# Designing an antibody against an Acetobacteraceae STAS domain

The target is a STAS domain-containing protein from Acetobacteraceae, possibly one domain of a longer chain. The binder is an antibody Fv, numbered sequentially along each chain.

Target sequence: MAEAVQGGSPLISLPQRLDTSAAAELKALLLEETGAAEGAVPLLDASEVDYVGGLCLQLLLASGLKVGPCSEKAAEAFALFGVQQQLLEAMDEKESRHDG

Starting design: VH: QVQLVQSGAEVKKPGSSVKVSCKASGGTSERYMISWVRQAPGQGLEWMGGILIDDGFTNYAQKFQGRVTITADESTSTAYMELSSLRSEDTAVYYCARATLGIIFFAFWGQGTLVTVSS VL: DIVMTQSPDSLAVSLGERATINCKSSQSLLDSYSGKNYLAWYQQKPGQPPKLLIYWASTRASGVPDRFSGSGSGTDFTLTISSLQAEDVAVYYCQQTYNLPFTFGQGTKVEIK

In silico complex, binder last:
């Protein structure tokens, strides 16, 4: 059993720019990684992403996968369109965020 | 300063379609979303869907899926909402509203467009 | 869908007194990544579009009088008008933008007693 230490799920690293020109590469990446499933559902790693376009957003939503690590720029893009709940993996609650 | 100006009131028969426009002016080049929100007489606010102006990506509330089409013309900064197969319960004021990356809430609203569906 | 429930449905308050409106969401609106609550408050007067009062649960929008304040986190939020004025007669809505579809509370009508 091969699980990532940080949550027990393998990570799929996303390209830095998820614009229209990246859509074919992203689609292939998502199909290849999900087609090789080994019992654990992978998480997307958006920690290096600095732009998310609408076409790539549709591909991410269609994949059914969650984003684990996420850059501020990617998270802001998800929030603008209101899909952060659908895409972002719930992280352990930080005490300051929980008790506000 | 951002302004959103909508097309005028419409009176429609059941079964027809309506297309409402929303022209944005005075804004920045920052990425933004135009959403459509309706309010039936004496009722609350209901989000219908939205569009990212720069690439045309749309999302719709499930309730309106298949009846609503939201489009945009980036060159004129105008968004459109078309609602088909109109029924009397579609009588409402239809608002457009704008959200941006910095403020993801609806800080700017159009004046509203009354659509009346009656025979 | 995230259900937003306001209380009370209507509220009568004497001029100059405090008005308190509650909003409860069916899911937490606190984003653990950013530490922000995806909750806004709007004021709507008859014949007018809604006006943004408060965003991020507690940040007052530009030009909004400081008698308006927002508080709360997670699932429970409050709008407070510290000293009600005649021009504050309106319907008030909370809204979440944490997930699609964006949803509003049913509204709270505020009147002068």
């Amino acid at each position: 059993m091969a699980e990532a230490v940080q949550g027990g799920s393998p990570l799929i690293s996303l390209p830095q720019r998820l614009d229209t020109s990246a859509a074919a590469e992203l689609k292939a990446l998502l199909l290849e990684e999900t087609g090789a499933a080994e019992g654990a559902v992978p998480l997307l790693d958006a920690s290096e992403v600095d732009y998310v376009g609408g076409l790539c957003l549709q591909l991410l939503l269609a994949s059914g996968l969650k984003v684990g690590p996420c850059s501020e720029k990617a998270a802001e893009a998800f929030a603008l369109f209101g899909v952060q709940q659908q895409l972002l993996e719930a992280m352990d609650e930080k005490e300051s965020r929980h008790d506000g | 300063q951002v302004q959103l100006v909508q097309s005028g009131a419409e009176v429609k028969k059941p079964g027809s379609s309506v297309k409402v426009s929303c022209k944005a002016s005075g804004g920045t080049s920052e990425r933004y979303m135009i959403s459509w929100v309706r309010q039936a007489p004496g009722q609350g606010l209901e989000w219908m869907g939205g569009i990212l102006i720069d690439d045309g990506f749309t999302n719709y509330a499930q309730k309106f899926q298949g009846r609503v089409t939201i489009t945009a013309d980036e060159s004129t900064s105008t968004a459109y909402m078309e609602l088909s197969s109109l029924r009397s319960e579609d009588t409402a004021v239809y608002y457009c509203a704008r959200a941006t990356l910095g403020i993801i809430f609806f800080a700017f609203w159009g004046q509203g467009t009354l659509v009346t569906v009656s025979s | 869908d995230i259900v937003m429930t306001q209380s009370p449905d209507s509220l009568a308050v004497s001029l100059g007194e405090r008005a308190t409106i509650n909003c409860k969401s069916s899911q937490s609106l606190l984003d653990s990544y950013s530490g922000k609550n995806y909750l806004a408050w709007y004021q709507q007067k008859p014949g007018q579009p809604p006006k943004l009062l408060i965003y991020w649960a507690s940040t007052r929008a530009s030009g909004v009088p400081d008698r308006f304040s927002g508080s709360g986190s997670g699932t429970d939020f409050t709008l407070t008008i510290s000293s009600l004025q005649a021009e504050d007669v309106a319907v008030y809505y909370c809204q979440q933008t944490y997930n699609l579809p964006f949803t509003f509370g049913q509204g709270t009508k505020v009147e002068i007693k």

The target's site includes a loop carrying Tyr51, a helical stretch from Gly54, another from Ala75 to Phe81, and the nearby Gln84 and Gln85. Every structure and binding outcome here is predicted, not measured. Each step makes substitutions in the incumbent, the best design so far, and is compared with it.

## Step 1

Problem: What do light-chain Tyr98Arg and Leu100Gln do in CDR-L3?

Solution: The variant ranks about level, so the starting design stays. Tyr98 lies against target Gln84 and Gln85, and Leu100 against Phe81 and Gly82. The variant's pose is too uncertain to show what replaces those contacts.

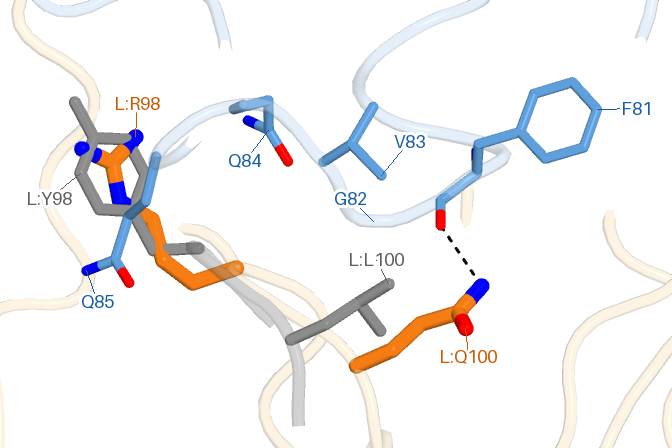
Light-chain Tyr98Arg and Leu100Gln beside target Phe81 to Gln85, with old side chains gray, new ones orange and the target blue. Here and below, any dashes link polar atoms that lie close in one sampled model; the description keeps to bonds found in a majority of the models.

## Step 2

Problem: How do heavy-chain Leu52Met in CDR-H2 and light-chain Tyr98Asn fare together?

Solution: They rank higher and form the new incumbent. Met52 covers target Leu80 and Phe81, as leucine does. Asn98 keeps the backbone hydrogen bond to Gln84 and adds a bond to Gln85. Pairing amide with amide may help, though either substitution could be responsible.

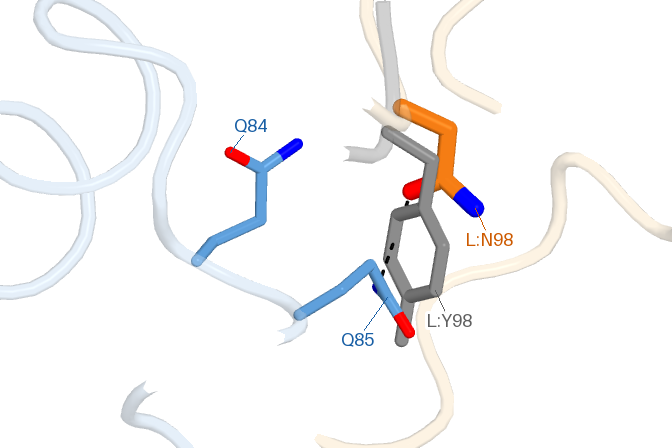
Light-chain Tyr98Asn with target Gln84 and Gln85.

## Step 3

Problem: What follows from heavy-chain Gly102Asp in CDR-H3 with light-chain Asp31Ser in CDR-L1?

Solution: The ranking hardly moves, and neither is kept. Heavy-chain position 102 has no lasting target contact either way, and Ser31 gives up only a faint touch on target Gln85 and Leu88. Light-chain Asn98 trades its Gln85 contacts for a hydrogen bond to Gln84.

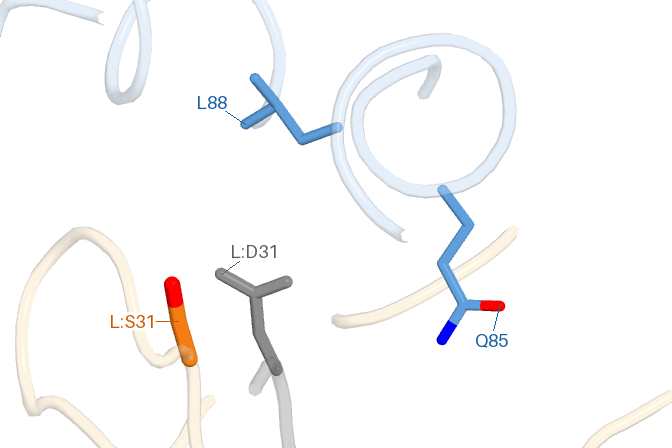
Light-chain Asp31Ser near target Gln85 and Leu88.

## Step 4

Problem: What is the effect of heavy-chain Met52Val with Leu101Arg in CDR-H3?

Solution: The pair is expected to hurt and is dropped. Val52 still reaches target Leu80 and Phe81, but Arg101 loses leucine's packing on Ala77 and Leu80. A charged group may suit that nonpolar patch poorly, although the shorter valine could also contribute.

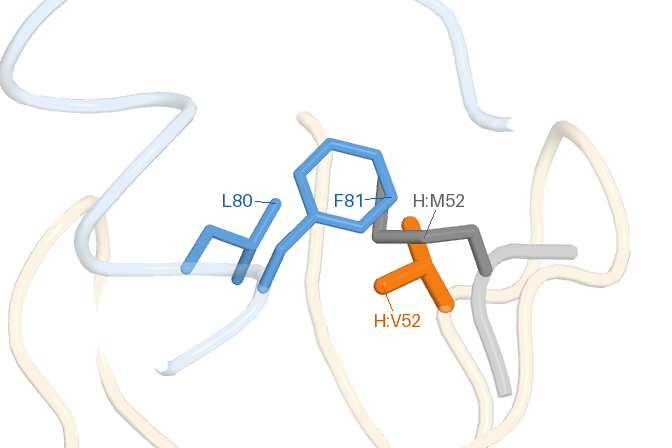
Heavy-chain Met52Val against target Leu80 and Phe81.

## Step 5

Problem: Does heavy-chain Asp54Glu in CDR-H2 change anything?

Solution: It ranks about the same, and Asp54 stays. Both acids hydrogen-bond to target Tyr51, so this contact seems to tolerate an extra methylene.

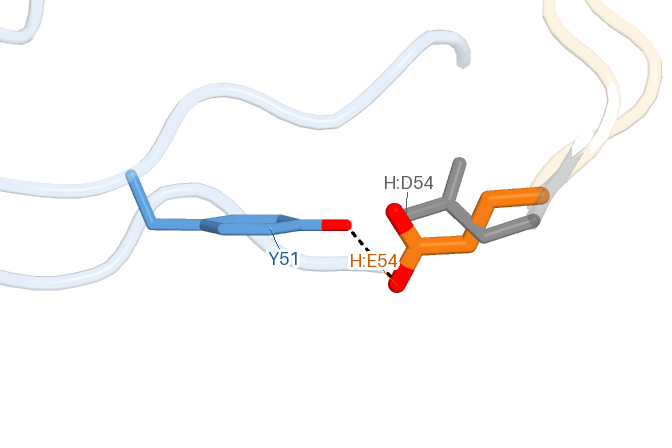
Heavy-chain Asp54Glu beside target Tyr51.

## Step 6

Problem: What happens next door with heavy-chain Asp55Asn?

Solution: The design ranks far lower and is discarded. Asp55 hydrogen-bonds to the backbone of target Gly54, while the variant has no reliable pose. Gly54 sits at the start of a helix, where exposed backbone NH groups often favor a negative charge. Asparagine keeps the size but removes that charge, which may explain the loss.

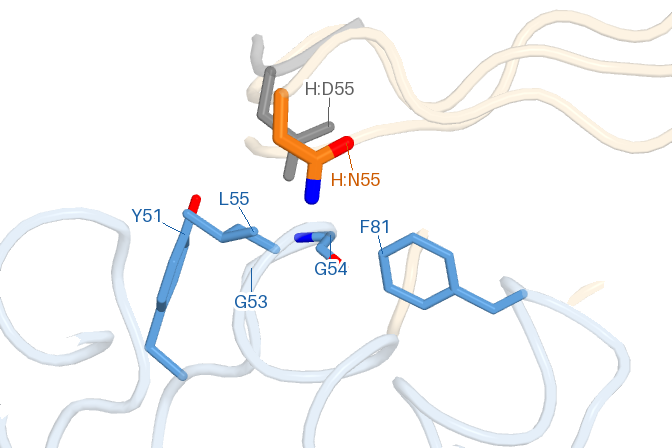
Heavy-chain Asp55Asn, laid onto the earlier design's pose, near target Tyr51, Gly53 and Gly54.

## Step 7

Problem: How does light-chain Asn98Phe compare?

Solution: Phenylalanine ranks lower, so Asn98 remains. The backbone bond to target Gln84 and the packing on Gln85 survive, but the ring cannot keep the hydrogen bond to Gln85. Together with step 2, this suggests that the glutamines prefer a small amide to an aromatic partner.

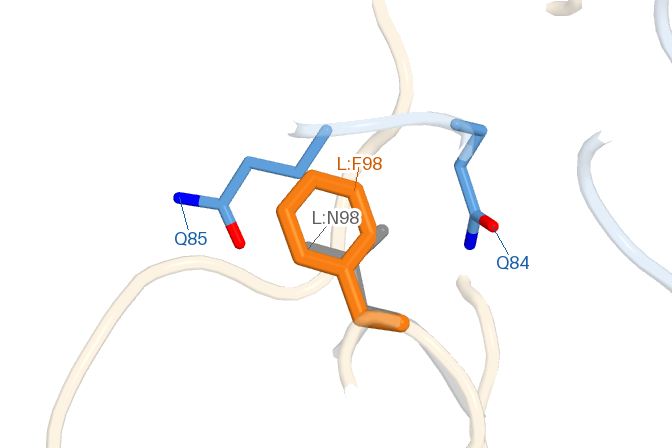
Light-chain Asn98Phe with target Gln84 and Gln85.

## Step 8

Problem: What comes of heavy-chain Arg31Phe in CDR-H1 with Leu101Tyr?

Solution: These are expected to hurt, and the incumbent holds. Arg31 rests on target Tyr51 and hydrogen-bonds to the Val52 backbone, while Leu101 covers Ala77 and Leu80. Phenylalanine has no side-chain donor for that bond, but the variant cannot be placed confidently, so the cause is unsettled.

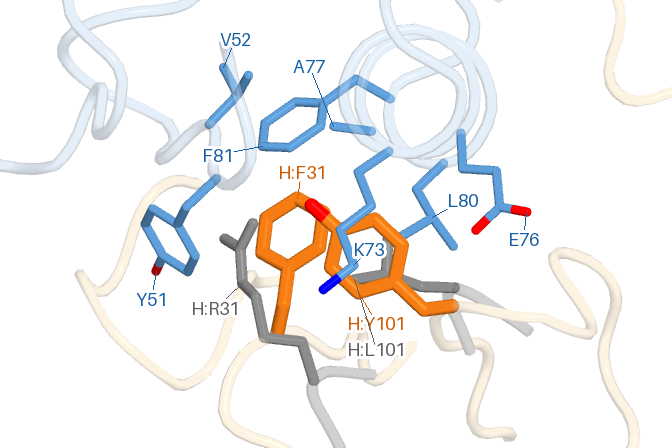
Heavy-chain Arg31Phe and Leu101Tyr near target Tyr51, Val52, Ala77 and Leu80.

## Step 9

Problem: How does CDR-L1 respond to light-chain Ser32Gly and Tyr38Gln?

Solution: The result is roughly a tie, and neither is adopted. Gly32 turns a glancing contact with target Met91 into a bond between backbones. Gln38 loses tyrosine's packing on Ala79 and only brushes Gln84, while light-chain Asn98 loses its backbone bond to Gln84. Gains and losses may cancel.

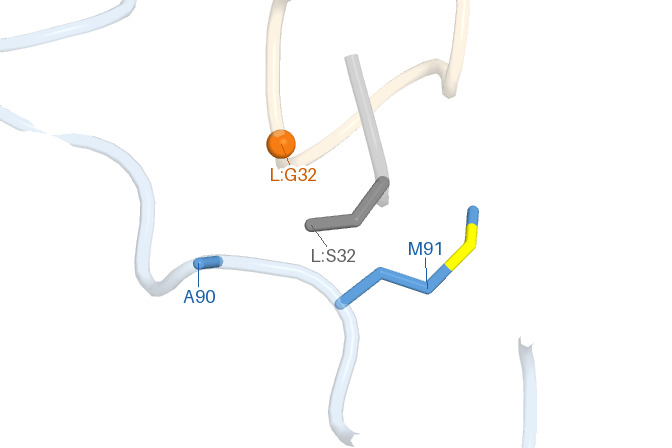
Light-chain Ser32Gly near target Ala90 and Met91.

## Step 10

Problem: What does heavy-chain Arg31Lys do?

Solution: Lysine ranks lower and is set aside. It packs against target Tyr51 and Phe81 but lacks the hydrogen bond to the Val52 backbone. Since both residues are positive, the reach and multiple donors of arginine probably matter more than charge alone.

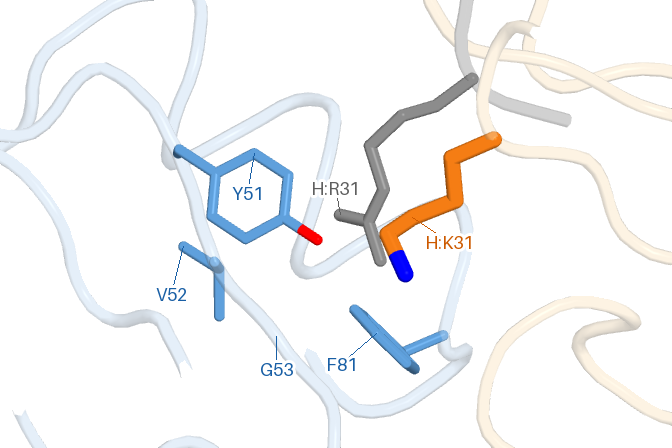
Heavy-chain Arg31Lys with target Tyr51, Val52 and Phe81.

## Step 11

Problem: Where do heavy-chain Asp54Ile and Phe57Tyr in CDR-H2 leave the design?

Solution: It ranks below the incumbent, which stays. Tyr57 keeps phenylalanine's contacts with target Gly54, Leu57, Gln58 and Phe81. Ile54 loses the hydrogen bond to Tyr51 and only grazes it. That loss is the more visible explanation, though the added hydroxyl is not tested separately.

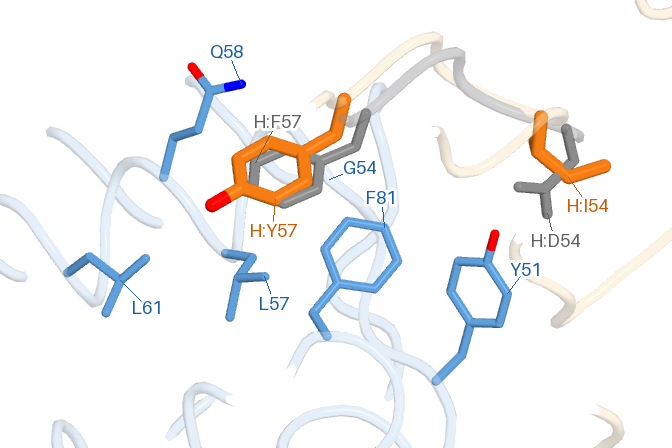
Heavy-chain Phe57Tyr and Asp54Ile with target Tyr51, Gly54, Leu57, Gln58 and Phe81.

## Step 12

Problem: What about heavy-chain Met33Phe in CDR-H1 with Leu101Arg?

Solution: This combination is expected to hurt and is not kept. Phe33 touches target Leu80, as methionine does. Arg101 forms a salt bridge with Glu76 but leaves Ala77 and Leu80. An exposed ion pair may be a poor trade for nonpolar packing, though the bulkier Phe33 could share the blame.

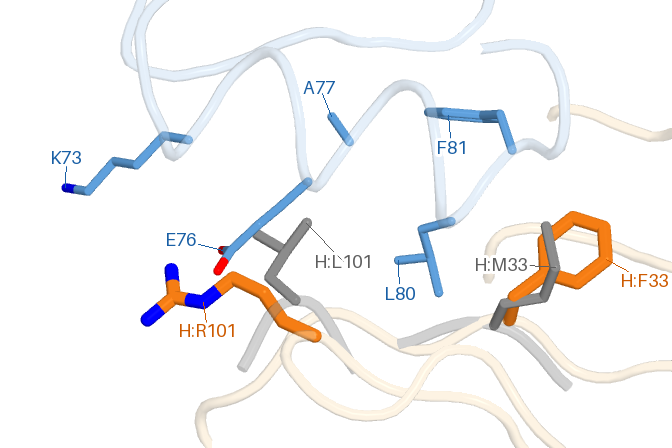
Heavy-chain Leu101Arg and Met33Phe near target Glu76, Ala77, Leu80 and Phe81.

## Step 13

Problem: How do light-chain Tyr38Phe in CDR-L1 and Phe102Arg in CDR-L3 perform?

Solution: They rank far higher and become the incumbent. Phe38 keeps target Ala79 and adds Gln84. Position 102 exchanges packing on Gly82 for a hydrogen bond to the Leu80 backbone, near a helix end where free carbonyls suit arginine. Heavy-chain Met33 and Ile104 also gain contacts with Phe81 and Leu80, respectively. The arginine is a plausible contributor, but neither substitution is isolated.

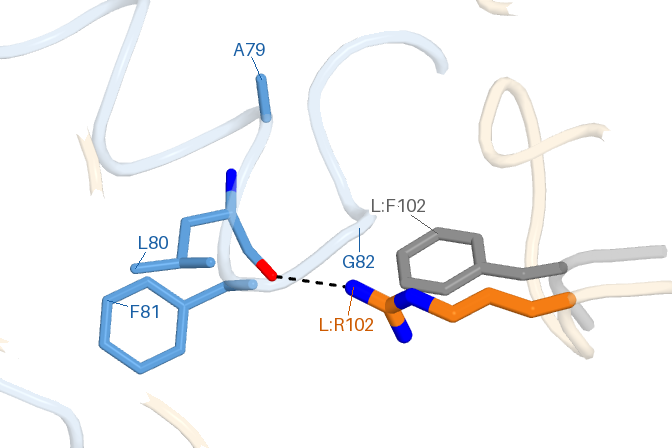
Light-chain Phe102Arg beside target Ala79 to Gly82.

## Step 14

Problem: What is the outcome of heavy-chain Asp55Glu?

Solution: Glutamate ranks lower, so Asp55 stays. It retains the bond to the target Gly54 backbone, adds one to Tyr51 and packs on Gly53. These contacts do not explain the decline. Perhaps the longer side chain fits the helix start less comfortably.

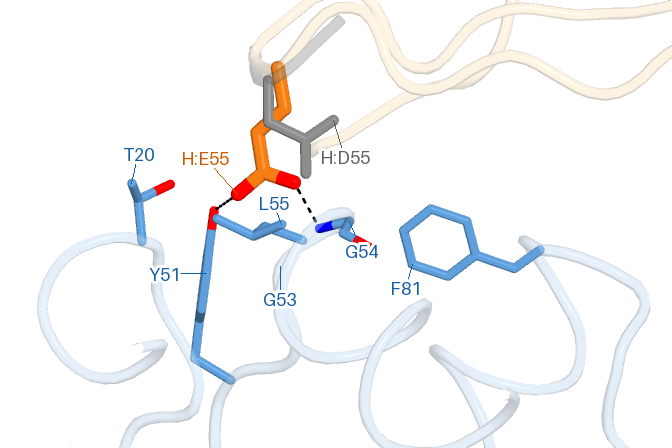
Heavy-chain Asp55Glu with target Tyr51, Gly53 and Gly54.

## Step 15

Problem: What results from heavy-chain Asp55Ser with light-chain Asp31Leu?

Solution: The variant ranks lower and is passed over. Ser55 loses the bond to target Gly54 and scarcely reaches it. Leu31 replaces the hydrogen bond that Asp31 now makes to Gln85 with packing on Gln84 and Glu89. Steps 6 and 14 make the loss of Asp55 the likelier cause.

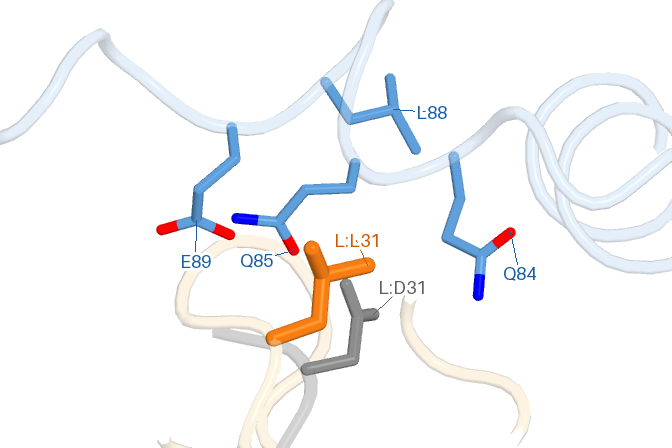
Light-chain Asp31Leu near target Gln84, Gln85, Leu88 and Glu89.

## Step 16

Problem: What does heavy-chain Ile104Pro do in CDR-H3?

Solution: Proline is expected to help and is carried forward. It keeps isoleucine's contact with target Ala79 but gives up Leu80, while light-chain Arg102 gains a hydrogen bond to the Ala79 backbone. The compact ring may stiffen the loop or leave the arginine more room.

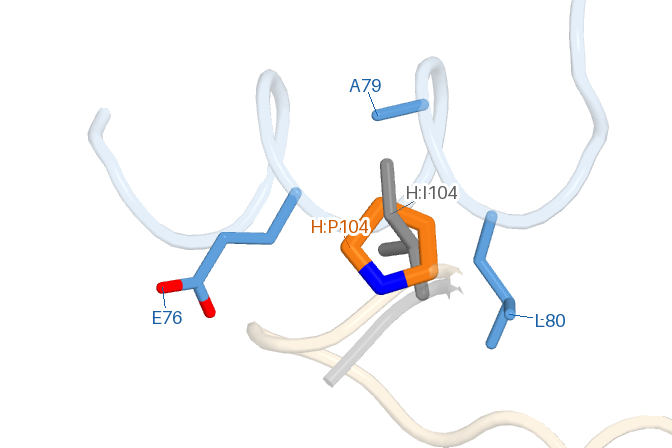
Heavy-chain Ile104Pro near target Glu76, Ala79 and Leu80.

## Step 17

Problem: How do heavy-chain Gly102Tyr and light-chain Arg102Leu fare?

Solution: The pair ranks far lower, leaving the incumbent in place. Tyr102 makes no stable contact where glycine brushes target Glu76. Leu102 loses both of arginine's bonds to the Ala79 and Leu80 backbone, and the light-chain contacts around Gln84 and Gln85 rearrange. This fits an important role for the arginine, although tyrosine could also disturb CDR-H3.

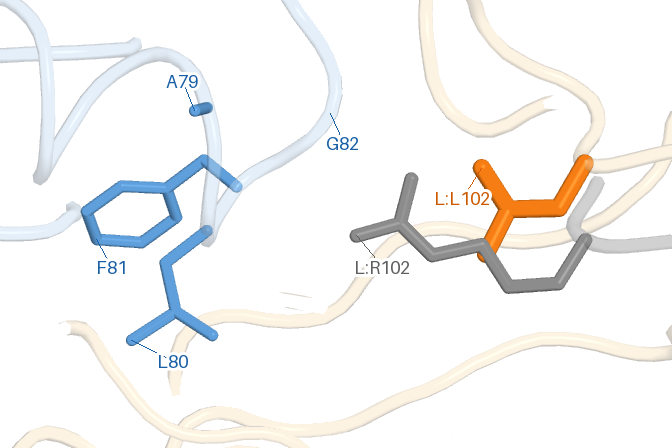
Light-chain Arg102Leu beside target Ala79 to Gly82.

## Step 18

Problem: What happens with heavy-chain Leu101Ala and light-chain Asp31Leu?

Solution: There is little change in rank, and neither is retained. Ala101 keeps target Glu76 but loses Ala77 and Leu80. Leu31 trades the Gln85 bond for packing on Gln84, Leu88 and Glu89. Light-chain Ser32 gains bonds to Glu89, while Asn98 loses two to the glutamines. Either the new contacts compensate, or leucine's packing at position 101 is dispensable.

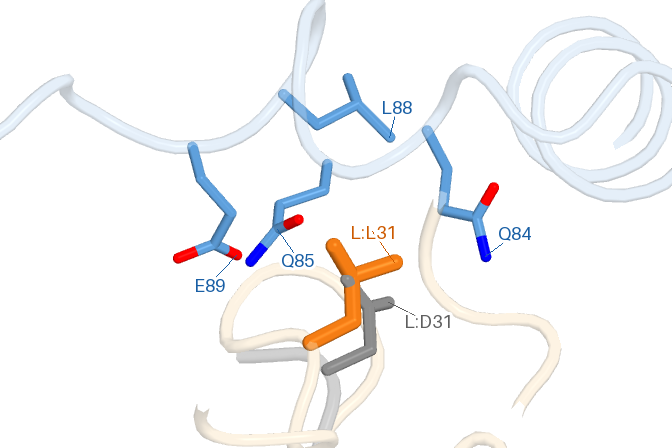
Light-chain Asp31Leu with target Gln84, Gln85, Leu88 and Glu89.

## The best design

The incumbent from step 16 is the overall best. It carries heavy-chain Leu52Met and Ile104Pro with light-chain Tyr38Phe, Tyr98Asn and Phe102Arg. It ranks far higher than the start, and its interface is predicted with confidence.

Final design: VH: QVQLVQSGAEVKKPGSSVKVSCKASGGTSERYMISWVRQAPGQGLEWMGGIMIDDGFTNYAQKFQGRVTITADESTSTAYMELSSLRSEDTAVYYCARATLGIPFFAFWGQGTLVTVSS VL: DIVMTQSPDSLAVSLGERATINCKSSQSLLDSYSGKNFLAWYQQKPGQPPKLLIYWASTRASGVPDRFSGSGSGTDFTLTISSLQAEDVAVYYCQQTNNLPRTFGQGTKVEIK

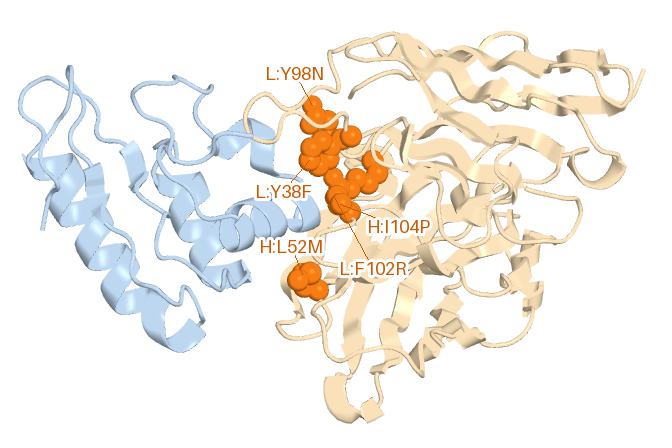
The whole final complex, with the target pale blue, the binder pale orange and side chains that differ from the start as orange spheres.

## What this target wants

The predictions favor nonpolar cover for target Ala79, Leu80 and Phe81, supplied by heavy-chain Met33, Met52, Phe57, Leu101 and Pro104 and light-chain Phe38. Light-chain Tyr33 and Leu100 extend the interface toward Cys70 and Gly82.

Around that patch, they favor specific partners for the target's backbone: heavy-chain Asp55 at Gly54, heavy-chain Arg31 at Val52, and light-chain Arg102 at Ala79 and Leu80. The evidence for that last arginine comes from paired substitutions. Either acid at heavy-chain position 54 suits target Tyr51, and a small amide at light-chain position 98 suits Gln84 and Gln85.

The predictions argue against replacing heavy-chain Asp55 or Arg31, even with close relatives, and against phenylalanine at light-chain position 98. Arginine and tyrosine at heavy-chain position 101 appear only in lower-ranking pairs. Extra contacts alone are no assurance of stronger predicted binding, and the fit of each side chain seems to matter more.